# Refining a minibinder against NlpC

The target was the bacterial protein NlpC: MRHLMLLLVALGMVGCASAPQPEVASKIEVSMMEPVIEPEASQTPDVNEILTVYKEWRGVPYRMGGSSQRGIDCSAFAREVFRNAVGIELPRDTRSQVHEGTRVSKQDLVEGDLVFFKINRRLNHVGIYVGNGEFIHASTRAGVTRSKLDSSYWRSKFWQARRIDI

The starting minibinder had 69 residues: DFRELQDRFFRFQEEQVERYVRRNPGDRERVRRMFEDLKRAYRQARPEDEDEEEALFDNMVDFLMDVLQ

Folding the sequences together gives this model.
């Protein structure tokens, strides 16, 4: 649909005078401009851009509350990837991120989808699906790395997935 | 390479622990002691595969979240 609508108008405008010809000076320019420039129709992020960001961060250690090359946590890494590869700012924490976008089923994952895990009652985790059953994330064990959704651990912790609208 | 990952984890979390203690000096003794206990307890761990390693590191993070609140 169109969340984008047409705004505008207001306006006042009017002119001038107007001269004997344009007597209509007052025209409501409510025509939203059409749109605003709608971004092009790509519905999913470019995985090549995502993997380029991943290469810059690979191996950065996990740090609770971290958001830099000196240490980063899972939600900050997801946010970093989306900011740099997609141009979208995600919320800082996993609890907020899990409500972004549209829910998608595990079998419908495409590259760029966020994948969320419940580690225990308090600790949630997030990564970014990159195809072939794999996701990138800041692992508490290995730092920024690539893991398999189908491993025993990650399969057992899988919670849900989200597609962020571009 | 589990031991190296573990040493790296403790080193990086120690920076967060010390930052917390600096902002919360009344907690200094408690938090430093709990962090040393965490290090001691988890240094004895011998996970058998990568999945057990992942679980151990996630449990260490969960413990620290409790301590640093």
């Amino acid at each position: 649909m169109r969340h984008l609508m047409l705004l505008l108008v207001a306006l006042g405008m009017v002119g001038c005078a107007s001269a004997p010809q344009p007597e209509v000076a007052s025209k409501i320019e409510v025509s939203m401009m059409e749109p605003v420039i709608e971004p092009e129709a790509s519905q999913t992020p470019d995985v090549n851009e995502i993997l380029t960001v991943y290469k810059e961060w690979r191996g950065v250690p996990y740090r609770m509350g971290g958001s830099s090359q000196r240490g980063i946590d899972c939600s900050a890494f997801a946010r970093e990837v989306f900011r740099n590869a997609v141009g979208i700012e995600l919320p800082r924490d996993t609890r907020s991120q899990v409500h972004e976008g549209t829910r998608v089923s595990k079998q419908d994952l495409v590259e760029g989808d966020l994948v969320f895990f419940k580690i225990n009652r308090r600790l949630n985790h997030v990564g970014i699906y990159v195809g072939n059953g794999e996701f990138i994330h800041a692992s508490t064990r290995a730092g920024v790395t690539r893991s398999k959704l189908d491993s025993s651990y990650w399969r057992s912790k899988f919670w849900q997935a989200r597609r962020i609208d571009i | 390479d589990f031991r190296e990952l573990q040493d790296r984890f403790f080193r990086f979390q120690e920076e967060q622990v010390e930052r917390y203690v600096r902002r919360n000096p009344g907690d200094r003794e408690r938090v430093r002691r709990m962090f040393e206990d965490l290090k001691r307890a988890y240094r004895q761990a011998r996970p058998e595969d990568e999945d057990e390693e992942e679980a151990l590191f996630d449990n260490m993070v969960d413990f620290l979240m409790d301590v640093l609140q």

The site on NlpC consisted mostly of loops. One carried Pro61 to Met64, another Ile119 to Arg122, and a third Ser139 to Ala142, while a helix supplied Tyr153 and Trp154. The binder faced this surface with its first and third helices.

All structures were computed, and whether a swap strengthened, weakened or preserved binding was likewise judged by calculation, without measurement. Each round altered the reference, meaning the best binder so far, and was compared with it.

## Around the target's Thr140 loop

Round 1 tested Q16R+D58E. Binder Gln16 had rested against target Arg63, while binder Asp58 had touched target Ile119 and Leu123 and hydrogen-bonded to Thr140 and Tyr153. The variant behaved in the model as a severely compromised binder. It could not be placed reliably on the target. The longer glutamate may have disturbed the hydrogen bonds, or the new arginine may have repelled target Arg63.

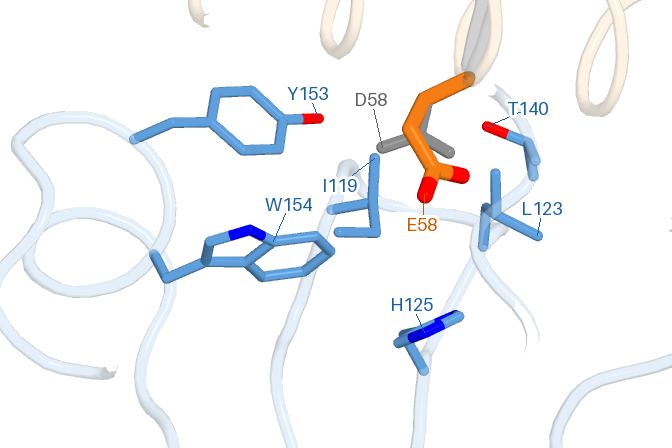
D58E, laid onto the reference pose near target Ile119, Thr140 and Tyr153, with the old side chain gray, the new one orange and target residues blue. Here and below, any dashes link polar atoms that lie close in one sampled model; the discussion ignores those that don't recur across predictions.

Round 2 made the swap F57I, at a binder phenylalanine that had lain against target Thr140 and Arg141. For this variant, binding was predicted to deteriorate sharply. No dependable binding geometry emerged, which suggested that a smaller, branched side chain could not replace the broad face of the ring against this loop.

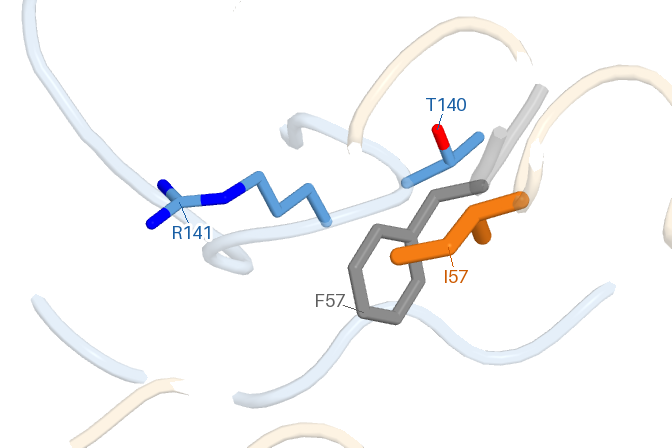
F57I beside target Thr140 and Arg141.

Round 3 introduced D58Q alone, replacing the binder aspartate that bonded to target Thr140 and Tyr153. The modelled interaction suffered. Binder Gln58 kept the contact with target Ile119 and the backbone hydrogen bond to Thr140, and it found a bond to His125, but the side-chain bonds to Thr140 and Tyr153 disappeared. New hydrogen bonds from binder Glu54 and Asp62 apparently did not make up for the fit of the short aspartate.

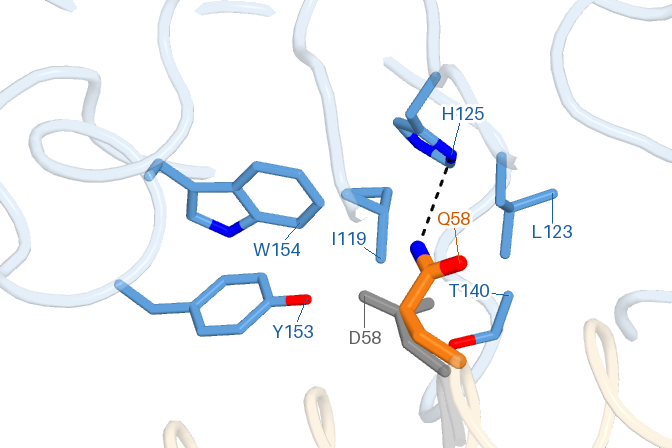
D58Q among target Ile119, His125, Thr140 and Tyr153.

Round 4 combined L5F+R8Y in the first helix. Binder Leu5 had touched target Arg141, and binder Arg8 had hydrogen-bonded to the backbone of target Ala142. Predicted binding was much lower. The new phenylalanine reached both target residues, but the tyrosine found no lasting partner. The lost hydrogen bond or the added aromatic bulk could have been responsible.

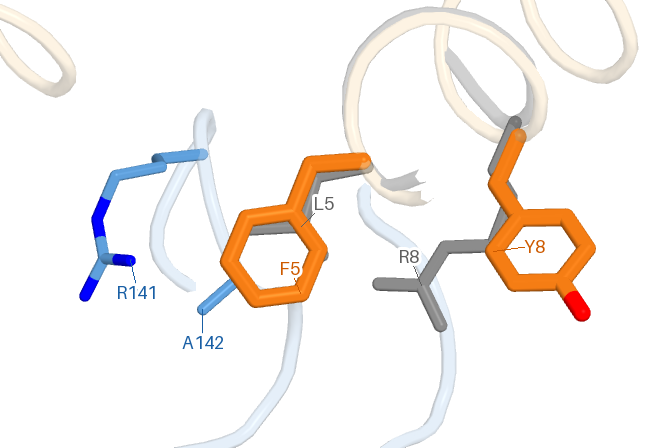
L5F+R8Y near target Arg141 and Ala142, with the old binder laid onto the new pose.

Round 5 tried R8V+E54Y. Binder Arg8 had bonded to target Ala142, while binder Glu54 had bonded to target Ser139 and nestled against Arg141, Tyr153 and Trp154. With these swaps, the computed complex was about as tight as before, and the reference was retained. Binder Val8 met target Pro61, and binder Tyr54 kept the glutamate's packing partners without the Ser139 bond. Other contacts came and went, so gains and losses may have cancelled.

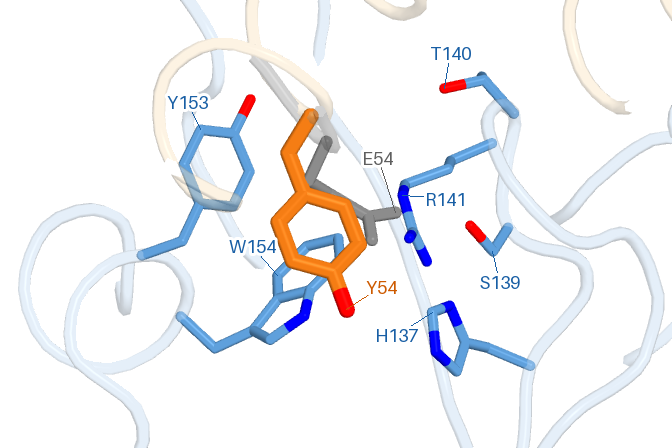
E54Y among target Ser139, Arg141, Tyr153 and Trp154.

Round 6 paired F12Y+F57I. Binder Phe12 had covered target Pro61 and Arg63, and binder Phe57 had lain against target Thr140 and Arg141. Binding under these swaps was predicted to be greatly impaired. The model gave no trustworthy arrangement of the two chains. Because F57I had done the same alone, little could be learned about the tyrosine.

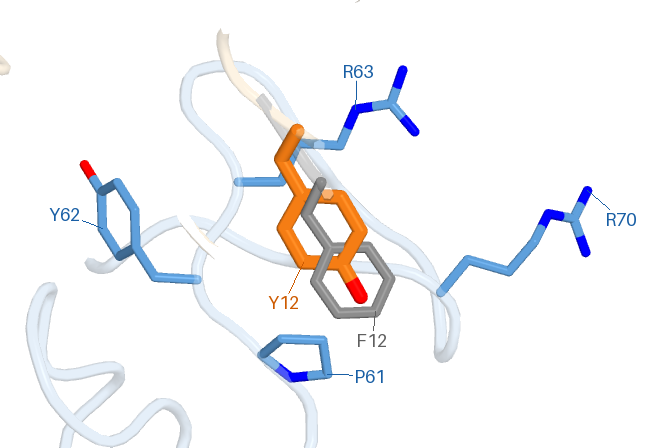
F12Y beside target Pro61, Tyr62 and Arg63.

## The acidic residues of the binder's third helix

Round 7 applied E53N to a binder glutamate that had formed a salt bridge with target Arg141. The variant was modelled as a badly compromised binder, with no well-defined position on the target. Asparagine is both neutral and shorter, so the loss of either charge or reach might have accounted for this.

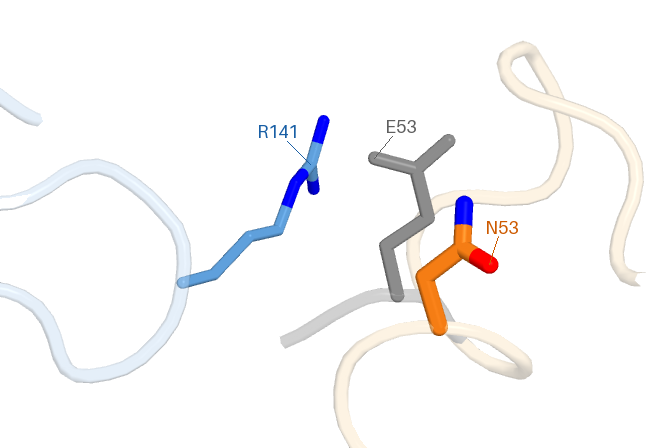
E53N beside target Arg141.

Round 8 tested D51I+L64I. Binder Asp51 had leaned on target Tyr153 and hydrogen-bonded to its backbone, while binder Leu64 had touched target Met64. For this variant, computed binding deteriorated greatly, and no reliable complex was obtained. An isoleucine side chain cannot form a hydrogen bond, which made position 51 a plausible cause, although neither swap was tested alone.

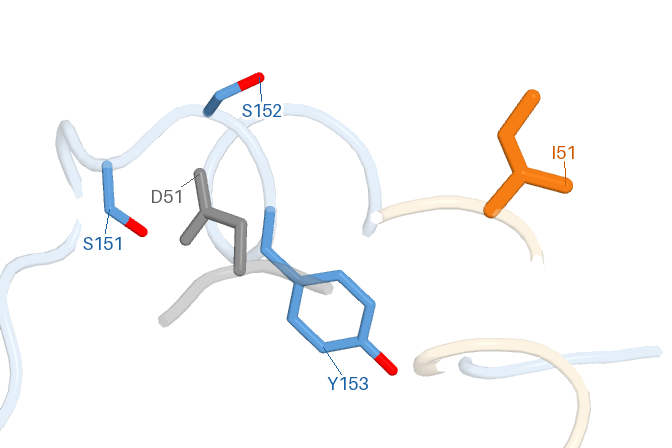
D51I, laid onto the reference pose near target Ser151, Ser152 and Tyr153.

Round 9 made the swap E53Q, again at the binder's salt bridge to target Arg141. The predicted interaction suffered heavily, and the binder's placement became uncertain. Glutamine has nearly the size and shape of glutamate, so this comparison pointed to the negative charge as an important property at position 53.

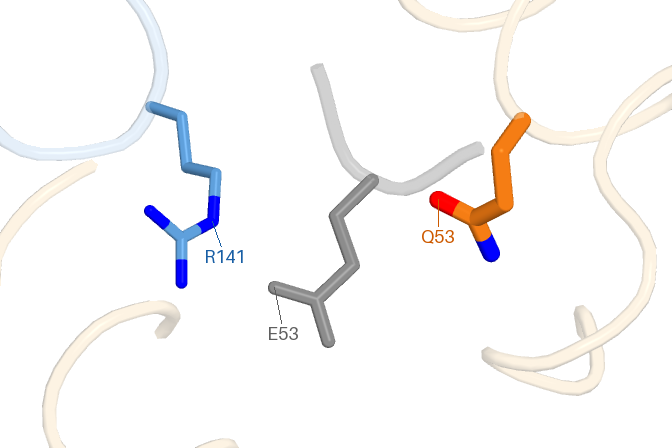
E53Q, laid onto the reference pose beside target Arg141.

Round 10 introduced L5S+D62L. Binder Leu5 had rested on target Arg141, and binder Asp62 had formed a salt bridge with target Arg122. Predicted binding was lower. The serine only grazed Arg141, and the new leucine met target Asn120 in place of the salt bridge. Binder Gln16 also lost its contact with target Arg63. Reduced packing and the missing charge pair may both have contributed.

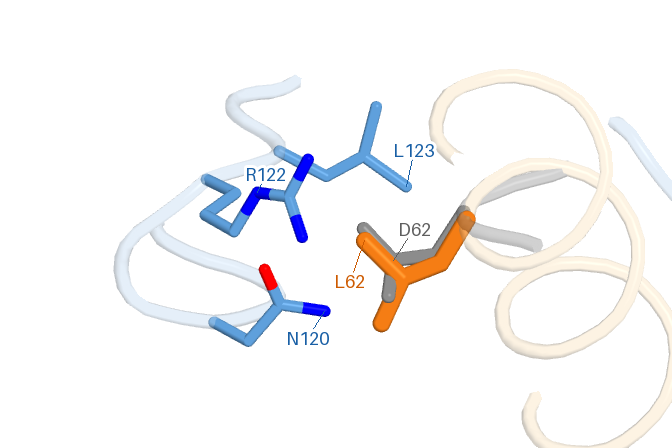
D62L among target Asn120, Arg122 and Leu123.

Round 11 tried E53W+L64Y, placing aromatic rings where the binder's glutamate had paired with target Arg141 and its leucine had touched target Met64. When these were introduced, the modelled complex was far weaker and had no dependable geometry. The loss of charge at position 53 could have sufficed, leaving the effect of the tyrosine unknown.

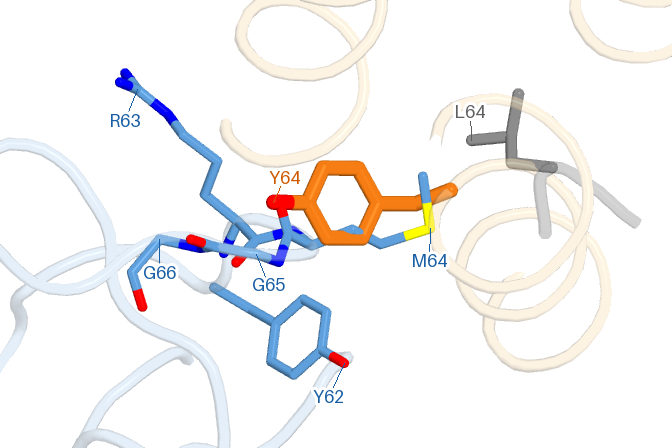
L64Y, laid onto the reference pose along target Tyr62 to Gly66.

Round 12 combined E53D+A55L. Binder Glu53 had paired with target Arg141, and binder Ala55 had sat against target Tyr153. Computed binding was severely impaired, and no credible placement was found. Aspartate kept the charge but may have been too short, or leucine may have crowded the target's tyrosine. The double swap could not distinguish these explanations.

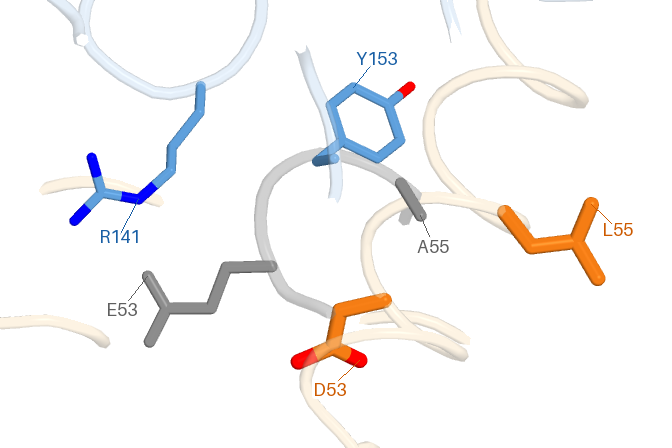
E53D+A55L, laid onto the reference pose near target Arg141 and Tyr153.

Round 13 tested R3K+E54Q. Binder Arg3 had made no persistent contact with the target, whereas binder Glu54 had bonded to target Ser139 and touched Arg141, Tyr153 and Trp154. The variant behaved in the model as a greatly improved binder and became the reference, carrying both swaps forward. Binder Gln54 kept those contacts and added a hydrogen bond to target Thr140, while binder Lys3 remained unengaged. An amide can donate as well as accept hydrogen bonds, which probably suited this loop, although E54Q was not isolated from R3K.

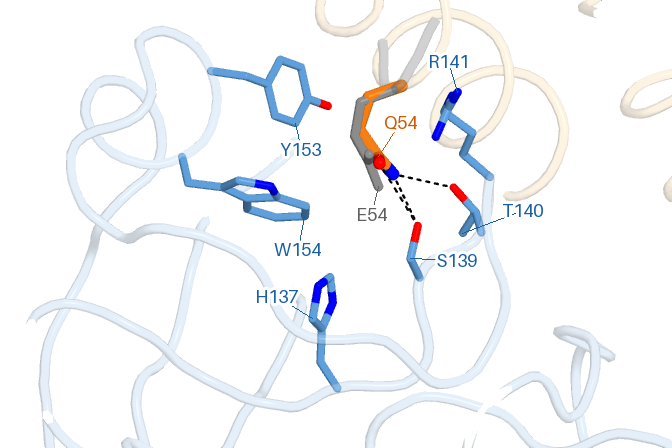
E54Q among target Ser139, Thr140, Arg141, Tyr153 and Trp154.

Round 14 applied D58Y+D66E to the new reference. Binder Asp58 had touched target Ile119 and bonded to Thr140 and Tyr153, and binder Asp66 had lain against target Arg122 in a salt bridge. Binding was predicted to deteriorate steeply, and the chains adopted no reliable arrangement. A bulky ring in place of the short aspartate seemed the likelier cause, in keeping with round 3, but the longer acid at position 66 may have contributed.

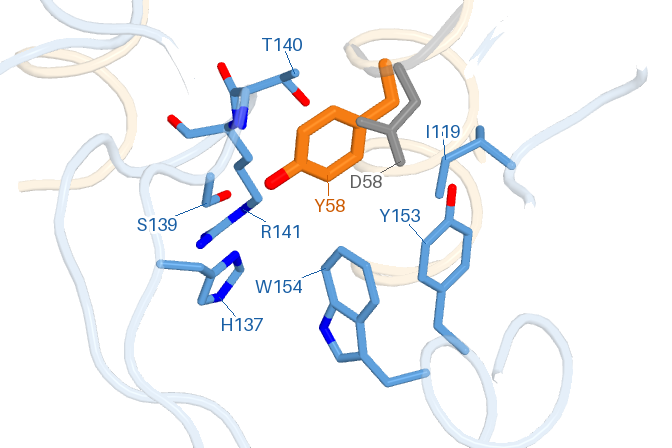
D58Y, laid onto the reference pose near target Ile119, Thr140 and Tyr153.

## The target's Arg63 loop and Arg141

Round 15 paired Q16V+M65Q. In the reference, binder Gln16 had hydrogen-bonded to the backbone of target Met64, and binder Met65 had rested on that same residue. The predicted interaction benefited, and the variant became the reference. Binder Val16 gave up the hydrogen bond but fitted against target Arg63 and Met64, while binder Gln65 kept the methionine's contact. A compact nonpolar group may have suited the carbon-rich parts of these target side chains, though the gain could not be assigned to either swap.

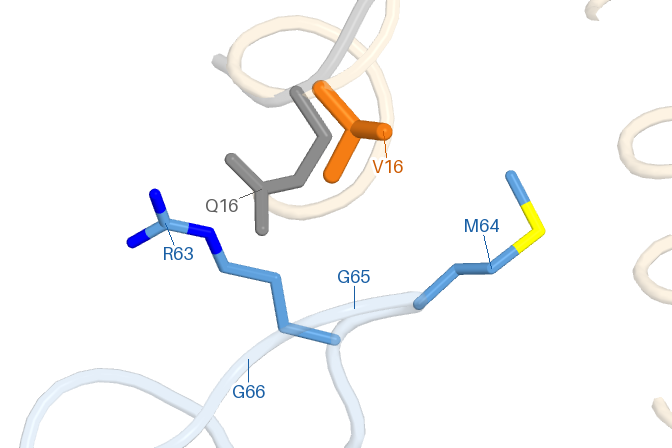
Q16V beside target Arg63, Met64, Gly65 and Gly66.

Round 16 introduced F9S+E15Q. Binder Phe9 had only brushed target Tyr62 and Thr140, and binder Glu15 had formed a salt bridge with target Arg63. Computed binding was lower. The serine made no lasting contact, the glutamine held Arg63 by a hydrogen bond alone, and binder Leu68 lost touch with target Met64, although binder Asp62 gained packing against target Asn120. The cost may have come from the lost charge pair or from removing a ring that supported the binder's own fold.

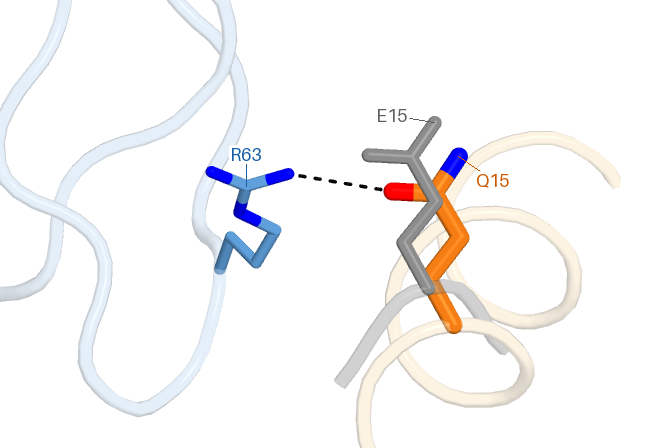
E15Q beside target Arg63.

Round 17 made the single swap F12I, at a binder ring that had been resting on target Pro61. With isoleucine introduced, the modelled complex was tighter, and this variant became the reference. Binder Ile12 touched both Pro61 and Arg63 of the target. Binder Arg8 also settled against target Pro61 and regained its bond to the Ala142 backbone, and binder Arg19 no longer lay close to the like charge of target Arg63. The smaller side chain probably let the first helix seat more comfortably.

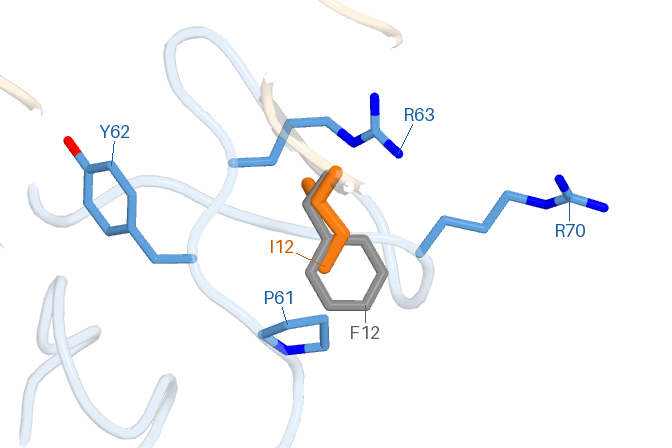
F12I beside target Pro61, Tyr62 and Arg63.

Round 18 tested L64V, shortening a binder side chain that had touched target Met64. Predicted binding was essentially preserved, and the reference stayed as it was. Valine still reached Met64, suggesting that this contact did not need the full length of leucine.

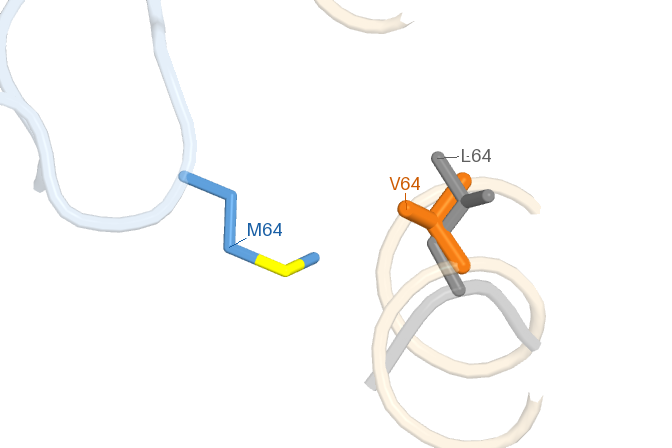
L64V beside target Met64.

Round 19 combined E53M+L64E, replacing the binder's partners for target Arg141 and Met64, respectively. The variant was predicted to be a severely compromised binder and could not be positioned with any certainty. Methionine removed the charge at position 53, a likely cause given rounds 7 and 9, and an acid beside the target's nonpolar Met64 may have added to the cost.

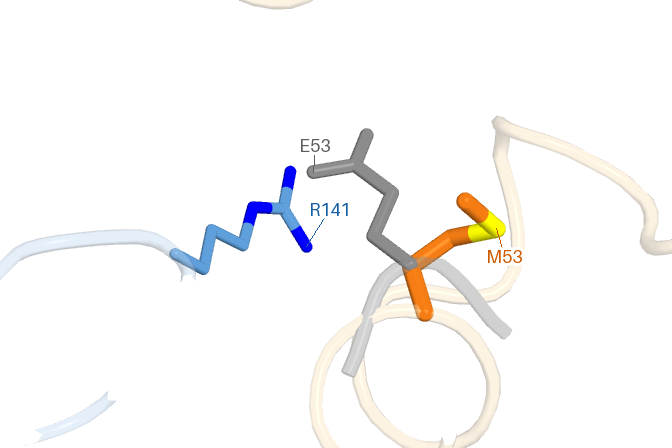
E53M beside target Arg141.

## The interface as a whole

The best design was the reference established in round 17, which carried R3K+F12I+Q16V+E54Q+M65Q: DFKELQDRFFRIQEEVVERYVRRNPGDRERVRRMFEDLKRAYRQARPEDEDEEQALFDNMVDFLQDVLQ

It was predicted to bind far better than the starting design, and its interface was modelled with confidence.

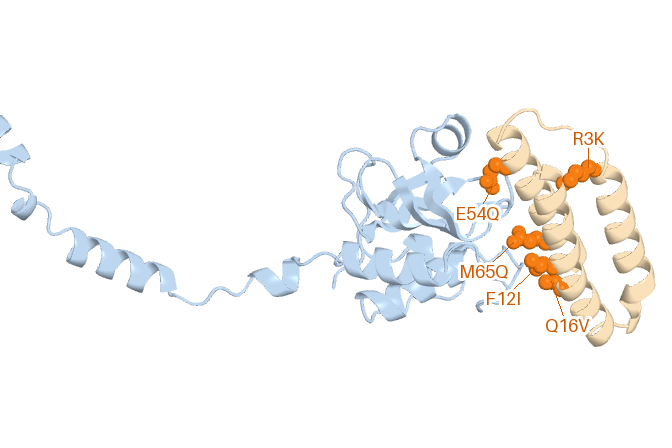
The whole final complex, with the target pale blue, the binder pale orange and the side chains that differ from the start as orange spheres.

The predictions favored a binder whose third helix closely matched the target's Ser139 to Arg141 segment. Single swaps supported keeping a negatively charged glutamate at binder position 53 for target Arg141, a phenylalanine ring at 57 against Thr140 and Arg141, and a short aspartate at 58 for hydrogen bonds to Thr140 and Tyr153. Glutamine at binder position 54, bonding to target Ser139 and Thr140, accompanied the largest predicted gain.

Against the target's Pro61 to Met64 loop, the predictions favored modest nonpolar side chains on the binder: isoleucine at 12, probably valine at 16 (introduced with glutamine at 65), and either leucine or valine at 64. Paired swaps gave weaker support for keeping binder Glu15 opposite target Arg63, binder Asp62 and Asp66 opposite target Arg122, and binder Asp51 at the backbone of target Tyr153.

The changes to avoid, by these predictions, were neutralizing binder Glu53, trading the ring of Phe57 for isoleucine and enlarging Asp58. Placing aromatic rings at binder positions 5 and 8 together was also strongly disfavored.